Substitutions in a nanobody designed against an actinomycete hydrolase

A phenylalanine on a helix near the start of the target chain marked the site, among aliphatic side chains and close to a beta strand. The target was an alpha/beta fold hydrolase from Actinomycetes, and the binder was a nanobody of 126 residues. All structures and outcomes described here were computed, and they remain plausible predictions that no measurement has checked.

Target sequence: DQHPMLAGMPAVGRFLDALGLPSVDIIGNSMGGMIGAQFAIAQPDRVRRLVTVGGIGRNILSPAPGEGIKLLQDFTEEPSRERLEAWLQSMVFDPATVTDQMREDRWEQATEPDTLASARLMYSRAAMEFGLAMQDKSEKRPLWADLHRIKAKTLITWGRDDRVSPVDMALLPMRTIPDVEVHVFPNCGHWVMIEQREAWERVVHEFLTRD

Starting nanobody: EVQLVESGGGLVQPGGSLRLSCAASGRTSSINEMAWFRQAPGQEREFVAGIRVSTGRTLYADSVRGRFTNSRDNSKNTLYLQMNSLRAEDTAVYYCAATVYVSLGGGFIYIVVYYWGQGTLVTVSS

The predicted pose of the binder on its target:
Amino acid sequence: DQHPMLAGMPAVGRFLDALGLPSVDIIGNSMGGMIGAQFAIAQPDRVRRLVTVGGIGRNILSPAPGEGIKLLQDFTEEPSRERLEAWLQSMVFDPATVTDQMREDRWEQATEPDTLASARLMYSRAAMEFGLAMQDKSEKRPLWADLHRIKAKTLITWGRDDRVSPVDMALLPMRTIPDVEVHVFPNCGHWVMIEQREAWERVVHEFLTRD
Amino acid sequence: EVQLVESGGGLVQPGGSLRLSCAASGRTSSINEMAWFRQAPGQEREFVAGIRVSTGRTLYADSVRGRFTNSRDNSKNTLYLQMNSLRAEDTAVYYCAATVYVSLGGGFIYIVVYYWGQGTLVTVSS
Repeated sequence: DQHPMLAGMPAVGRFLDALGLPSVDIIGNSMGGMIGAQFAIAQPDRVRRLVTVGGIGRNILSPAPGEGIKLLQDFTEEPSRERLEAWLQSMVFDPATVTDQMREDRWEQATEPDTLASARLMYSRAAMEFGLAMQDKSEKRPLWADLHRIKAKTLITWGRDDRVSPVDMALLPMRTIPDVEVHVFPNCGHWVMIEQREAWERVVHEFLTRD
Repeated sequence: EVQLVESGGGLVQPGGSLRLSCAASGRTSSINEMAWFRQAPGQEREFVAGIRVSTGRTLYADSVRGRFTNSRDNSKNTLYLQMNSLRAEDTAVYYCAATVYVSLGGGFIYIVVYYWGQGTLVTVSS
């Protein structure tokens, strides 16, 4: 089966064709940033500006996988309230951002058998080892190898204290995307659009409307 | 899908006031942001004022802060720009814009779609 990220890129193209939109701006969050970047590589004339929120690039200085991914793996392999809490706290800078309602919503969603099975297919240590082995034998290039092909003006946004996708991941796209800016928010984890919503919106709005 | 019609432009003396209106029609419930832009002859189109529909929060270009007020009547899907203390450099065609964010992939990706009105001319002459 195709990796979920690869299945998403053709859907973007079909959506644009259905609406008769020759070129658009794209905002991609986490995995959506990878999909947006892949589309911008494959169809560069269809993307005017690309905004990403974490997620693209690869670890240069920090260990892979990041702390938050390890905690998600721990949770999916053996769910518990303690492991859920550890994972949720890894997503944010300020512990108070995680509410009791969020804990209950995530517990019920994440422990549903179909959802848990899907998470294990994507995030377990065995699944990640399998994915790495398949990538080594694949003819397809990894996303980070083709970032130089992106023509869209690009804004990469990131939380400085992101423990899921550490901020050093931004160094590779910063160096390889031809027309790129990077904005890093202090005191901010992985959930940039929640933790720094107003500041993020201002930065993105200025970027999408400047000229 | 979304149509925008501006009105209220005209000739005014320096120091005067005008109120612009932008009526939105079509799939107006999908509009996330509305804004005013302007373009003087020989100049690039520039941002003037914006409003986020869900919260009513506004943002202004530095050149108009304190003089222009952006507001929206949600029941009529109409955006207003109250322009006070007008100056010659405010002379431009004023455009209304609406921004629609279309979510794909369960909220991981957004396509940003822009709609524009035809514009209304504001002339400030001494």

Residues were numbered sequentially along each chain, without an antibody numbering scheme. In the starting model, the binder's CDR3 loop lay along the target's strand, with Phe108, Tyr110 and Val112 making backbone hydrogen bonds to target Asn29, Ile27 and Asp25, respectively. Binder Val102, Leu104 and Ile111 gathered around the target's helical phenylalanine, Phe15. From CDR2, Arg52 and Arg57 formed salt bridges with target Glu201 and Glu198. Each mutant was made from the best design so far, called the working design, and compared with it.

Should the binder carry V113L, in CDR3, its affinity for the target was predicted to hold about steady. Valine only grazed target Leu21, and the longer leucine did the same, so the extra carbon apparently found nothing more to cover. Binder Glu44 also came near the similarly charged target Asp211. The starting sequence remained the working design.

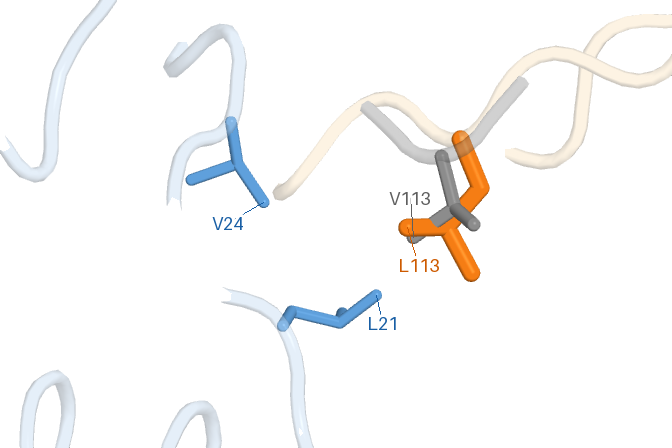
V113L beside target Leu21 and Val24, with the old side chain in gray, the new one in orange and target residues in blue. Only one of the repeated predictions is pictured each time, with dashes for its possible hydrogen bonds; a bond that most other predictions lack is treated as absent in the text.

F108P likely disfavored complex formation. Binder Phe108 had rested against target Met31 while its backbone bonded to target Asn29, and the mutant could not be placed reliably on the target. Proline lacks an amide hydrogen and restricts the backbone, which may have disturbed this end of the strand pairing. The substitution was dropped.

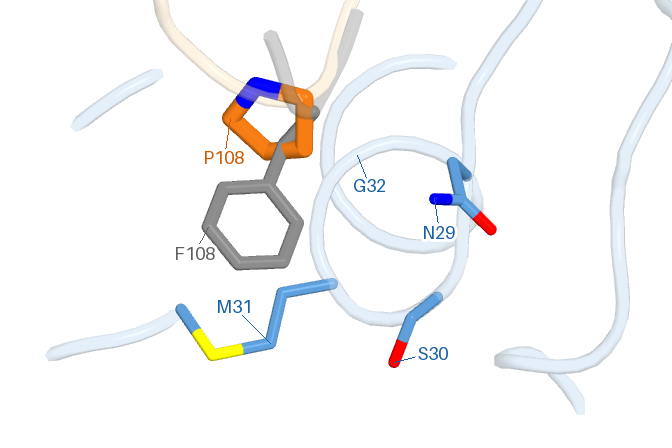
F108P with target Asn29, Ser30, Met31 and Gly32.

With the working design as the baseline, G105F raised predicted affinity for the target. The glycine in CDR3 had made no lasting contact, whereas the phenylalanine lay against target Gly8, Ala11 and Val12. Such small residues leave a shallow, nonpolar face on a helix, and covering it with a ring probably explained the gain. Binder Glu44 again approached target Asp211. G105F was carried forward.

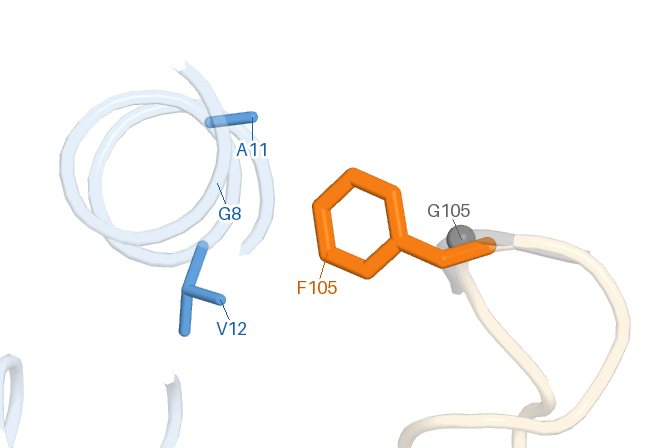
G105F with target Gly8, Ala11 and Val12.

Relative to the working design, V113P made the nanobody a far poorer predicted binder. Binder Val113 had by now settled against target Leu21, and with proline there the model found no dependable bound arrangement. The position directly followed the paired stretch of CDR3, and the loop as it then stood may not have accommodated a constrained backbone. Valine was retained.

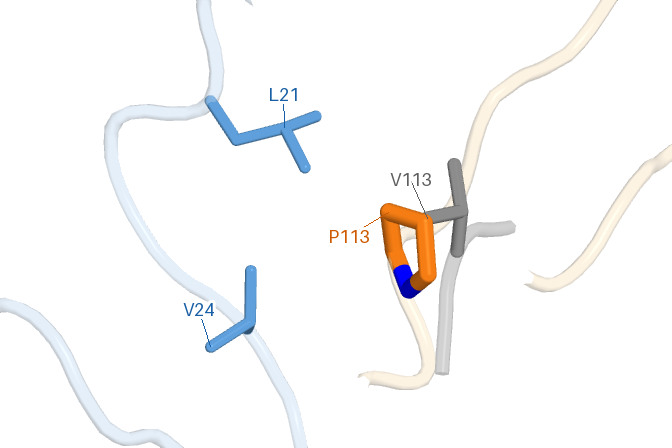
V113P with target Leu21 and Val24.

Against the target, F108S made for a worse binder in the model. Serine preserved the backbone hydrogen bonding to target Asn29 but gave up the ring's contact with target Met31. The loss of that nonpolar contact was a plausible cause, and the working design stayed as it was.

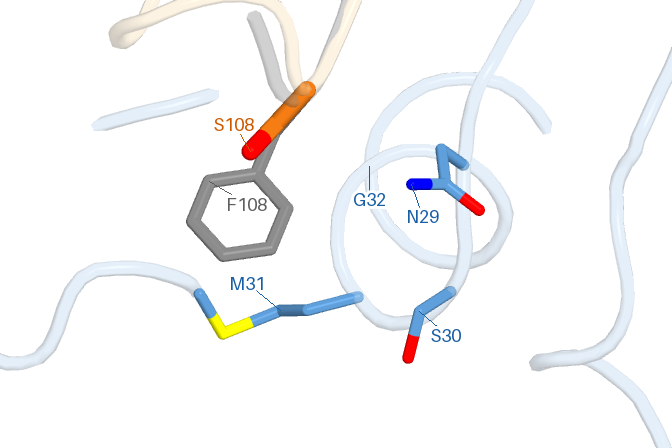
F108S with target Asn29, Ser30, Met31 and Gly32.

Should the binder carry R52T, R57Q and I111N together, its affinity was expected to fall steeply. Binder Arg52 had paired with target Glu201, Arg57 no longer had a stable partner, and Ile111 had nestled among target Phe15, Val24 and Ile26. The mutant yielded no trustworthy complex. A polar amide in that hydrophobic cluster and the removal of a salt bridge could each have hurt, but their effects could not be separated. None of the substitutions was kept.

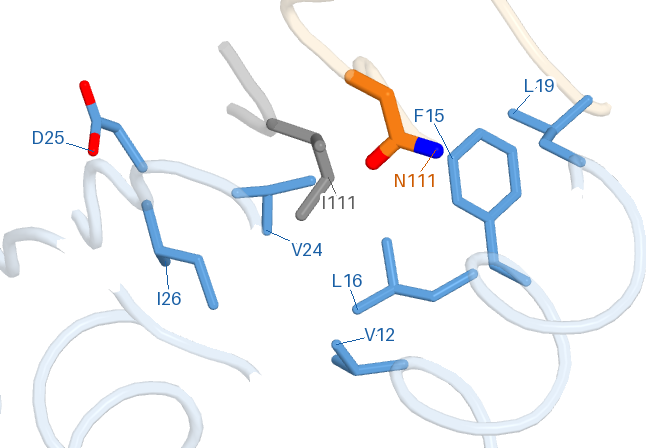
I111N, laid onto the earlier design's pose, with target residues including Phe15, Val24 and Ile26.

Y101I, F108S and Y114F together likely favored complex formation. Binder Tyr101 had touched target Ile27, while the isoleucine made no regular contact. Ser108 again kept the backbone link to target Asn29 without reaching Met31. At binder position 114, tyrosine had leaned on and hydrogen bonded to target Asp25, whereas phenylalanine lay against target Leu208 and Thr209 on a helix near the end of the chain. Binder Tyr110 also gained packing against target Ile27, and binder Val113 against target Val24.

Because F108S alone had been unfavorable, the gain presumably came from the other substitutions or from the combination. The less polar setting of the binder's Phe114 ring was a reasonable candidate, although no mutant isolated it. All three entered the working design.

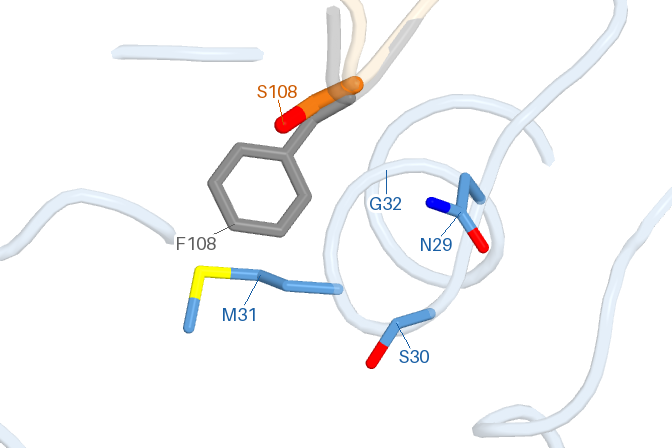
F108S beside the target segment from Asn29 to Gly32.

Taking that design as the baseline, T99I with V102F raised computed affinity. Binder position 99 had no consistent target contact with either side chain. Binder Val102 had touched target Phe15, and the larger phenylalanine reached both Phe15 and Leu19, a helical turn further along. Wider coverage of this hydrophobic face was the likelier explanation, though an indirect contribution from T99I could not be excluded. Both were carried forward.

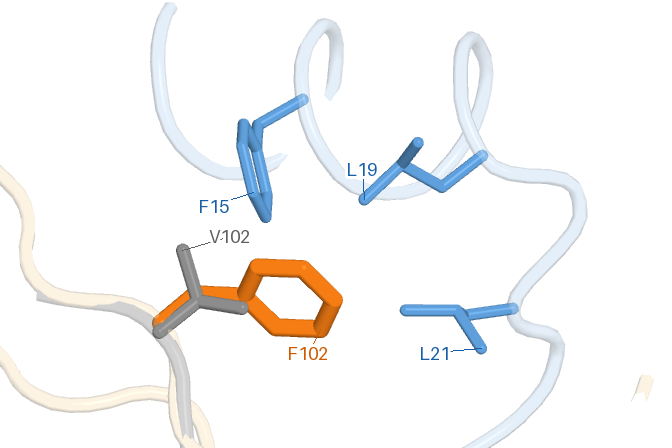
V102F with target Phe15, Leu19 and Leu21.

Compared with the working design, I109D made the nanobody a much poorer binder in the prediction. Binder Ile109 had fitted against target Gly32 and Ile35, and the aspartate mutant had no well-defined position on the target. Burying a carboxylate against a nonpolar surface strips away its water without supplying a partner charge, which probably accounted for the loss. Isoleucine stayed.

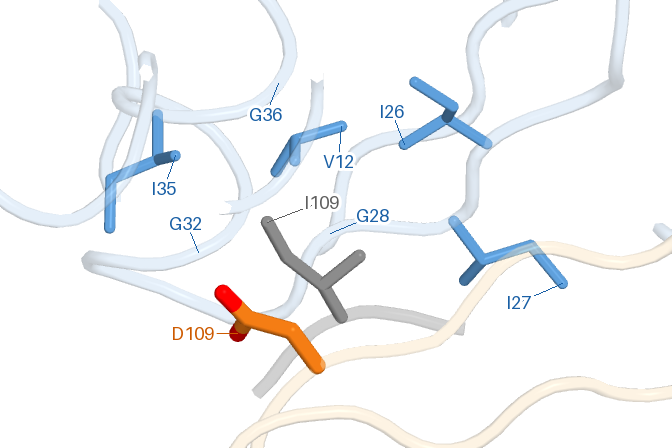
I109D, laid onto the earlier design's pose, with target residues including Gly32, Ile35 and Gly36.

Against the target, F105Y, S108G and Y110E made for a far worse modelled binder. Binder Tyr105 touched target Gly8 and hydrogen bonded to its backbone, but lacked the phenylalanine's contacts with target Ala11 and Val12. Binder Gly108 and Glu110 maintained the strand pairing, while the packing of Tyr110 against target Ile27 and Met193 disappeared. Backbone bonds thus seemed unable to make up for lost side-chain packing, and glycine may also have loosened the loop. No single substitution could be blamed, and the set was discarded.

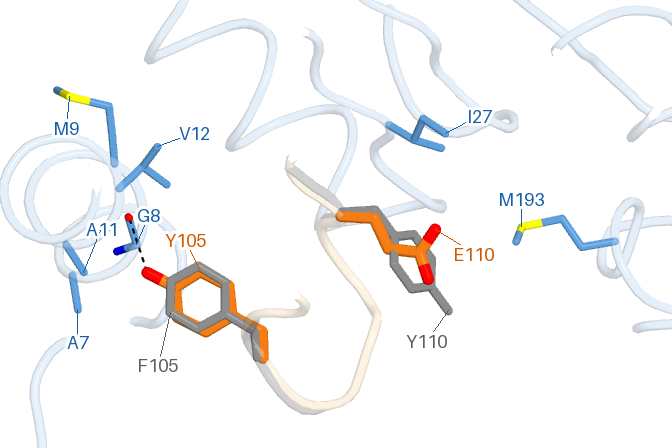
F105Y and Y110E with target residues including Gly8, Ala11, Val12, Ile27 and Met193.

Should the binder carry V113P at this stage, its affinity was predicted to rise sharply. Proline rested on target Leu21 just as valine had, and the changes appeared elsewhere. Binder Glu33 in CDR1 gained a hydrogen bond and packing with target His205, and framework Phe47 met target Thr209. The salt bridge from binder Arg45 to target Asp211 was lost, as was the contact of binder Ile111 with target Leu16.

The same substitution had been strongly unfavorable before binder positions 99, 101, 102, 108 and 114 changed. In the altered loop, proline may have fixed a conformation that brought the nanobody's body against the target helix bearing His205. Which earlier substitution allowed this was not resolved. V113P joined the working design.

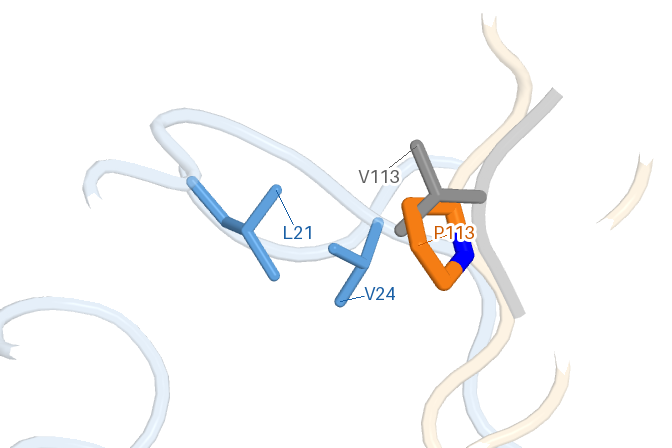
V113P with target Leu21 and Val24.

S103P with P113V likely disfavored complex formation by a wide margin. Neither serine nor proline at binder position 103 held a target contact, and the restored Val113 still touched target Leu21. Binder Leu104 gained contact with target Val12, while binder Glu33 lost its packing against target His205. The result fitted a reversal of the benefit from Pro113, although the new proline could also have strained the loop. Neither substitution was adopted.

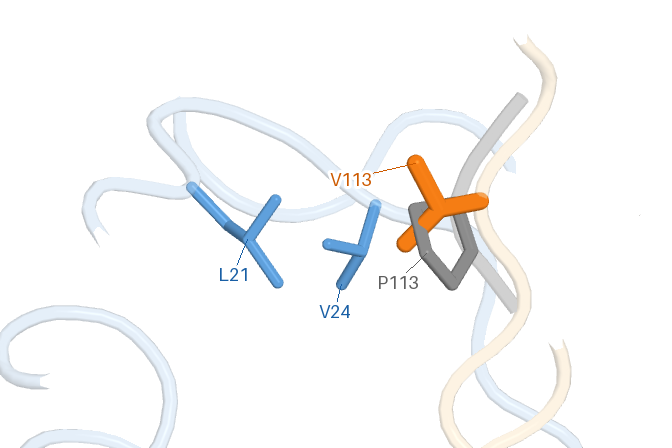
P113V with target Leu21 and Val24.

With the working design as the baseline, F114M greatly lowered predicted affinity. The binder's phenylalanine had sat against target Leu208, which methionine only brushed. Both side chains are hydrophobic, so the breadth and rigidity of the ring seemed to matter here. Phe114 was retained.

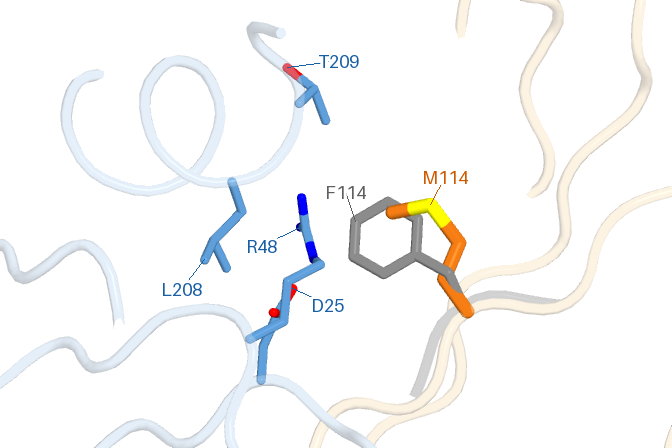
F114M with target Asp25, Arg48, Leu208 and Thr209.

Relative to the working design, R52Y with I111A was expected to make the nanobody a far poorer binder. The substitutions removed the charge that paired with target Glu201 and most of the side chain lying among target Phe15, Val24 and Ile26, and no credible complex emerged. As in the earlier mutant at these positions, both features were lost together, so their separate importance stayed unknown. The pair was rejected.

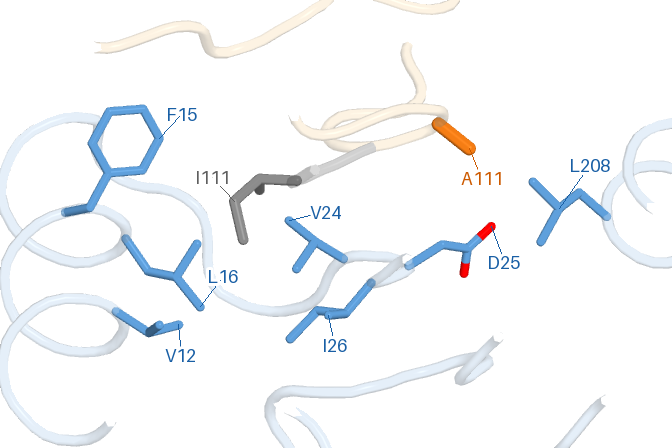
I111A, laid onto the earlier design's pose, with target residues including Phe15, Val24 and Ile26.

Against the target, S108A made for a much worse predicted binder. Binder Ser108 had engaged target Asn29 only through its backbone, which alanine should also have been able to do, yet the mutant's placement was uncertain. The contacts did not explain this result. Serine was kept.

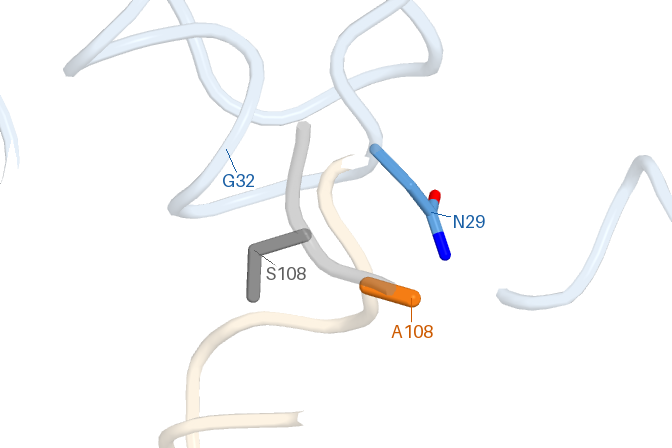
S108A with target Asn29 and Gly32.

The best design overall carried T99I, Y101I, V102F, G105F, F108S, V113P and Y114F. It was predicted to bind far better than the starting nanobody, and its interface was modelled with confidence.

Final nanobody: EVQLVESGGGLVQPGGSLRLSCAASGRTSSINEMAWFRQAPGQEREFVAGIRVSTGRTLYADSVRGRFTNSRDNSKNTLYLQMNSLRAEDTAVYYCAAIVIFSLFGGSIYIVPFYWGQGTLVTVSS

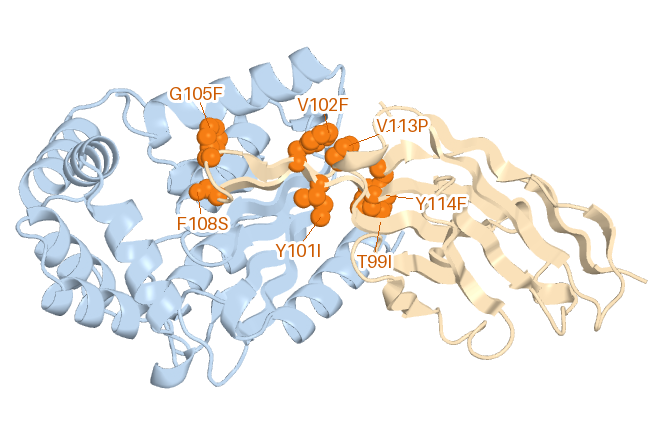
The whole final complex, with the target in pale blue, the binder in pale orange and the side chains that differ from the start as orange spheres.

Taken together, the predictions favored a CDR3 that paired its backbone with target Asn29, Ile27 and Asp25 through positions 108, 110 and 112, and covered the surrounding surface with nonpolar side chains. On the helix bearing target Phe15, they favored an aromatic ring at binder position 105 over Gly8 and Ala11, and probably another at 102 over Phe15 and Leu19. Along the strand, the best model placed binder Ile109 against target Gly32 and Ile35, Tyr110 against target Ile27 and Met193, and Ile111 among target Phe15, Val24 and Ile26. Near the end of the target chain, it set the ring of binder Phe114 on Leu208, the polar Glu33 at target His205 and the positive Arg52 opposite target Glu201.

The predictions disfavored a negative charge at binder position 109, methionine at 114, and proline or alanine at 108, where serine was accepted only alongside other substitutions. They also disfavored combinations that put glutamate at 110, or that made 111 small or polar while removing Arg52. Proline at 113 was strongly favored only after the surrounding loop had changed, so its predicted value depended on the rest of CDR3.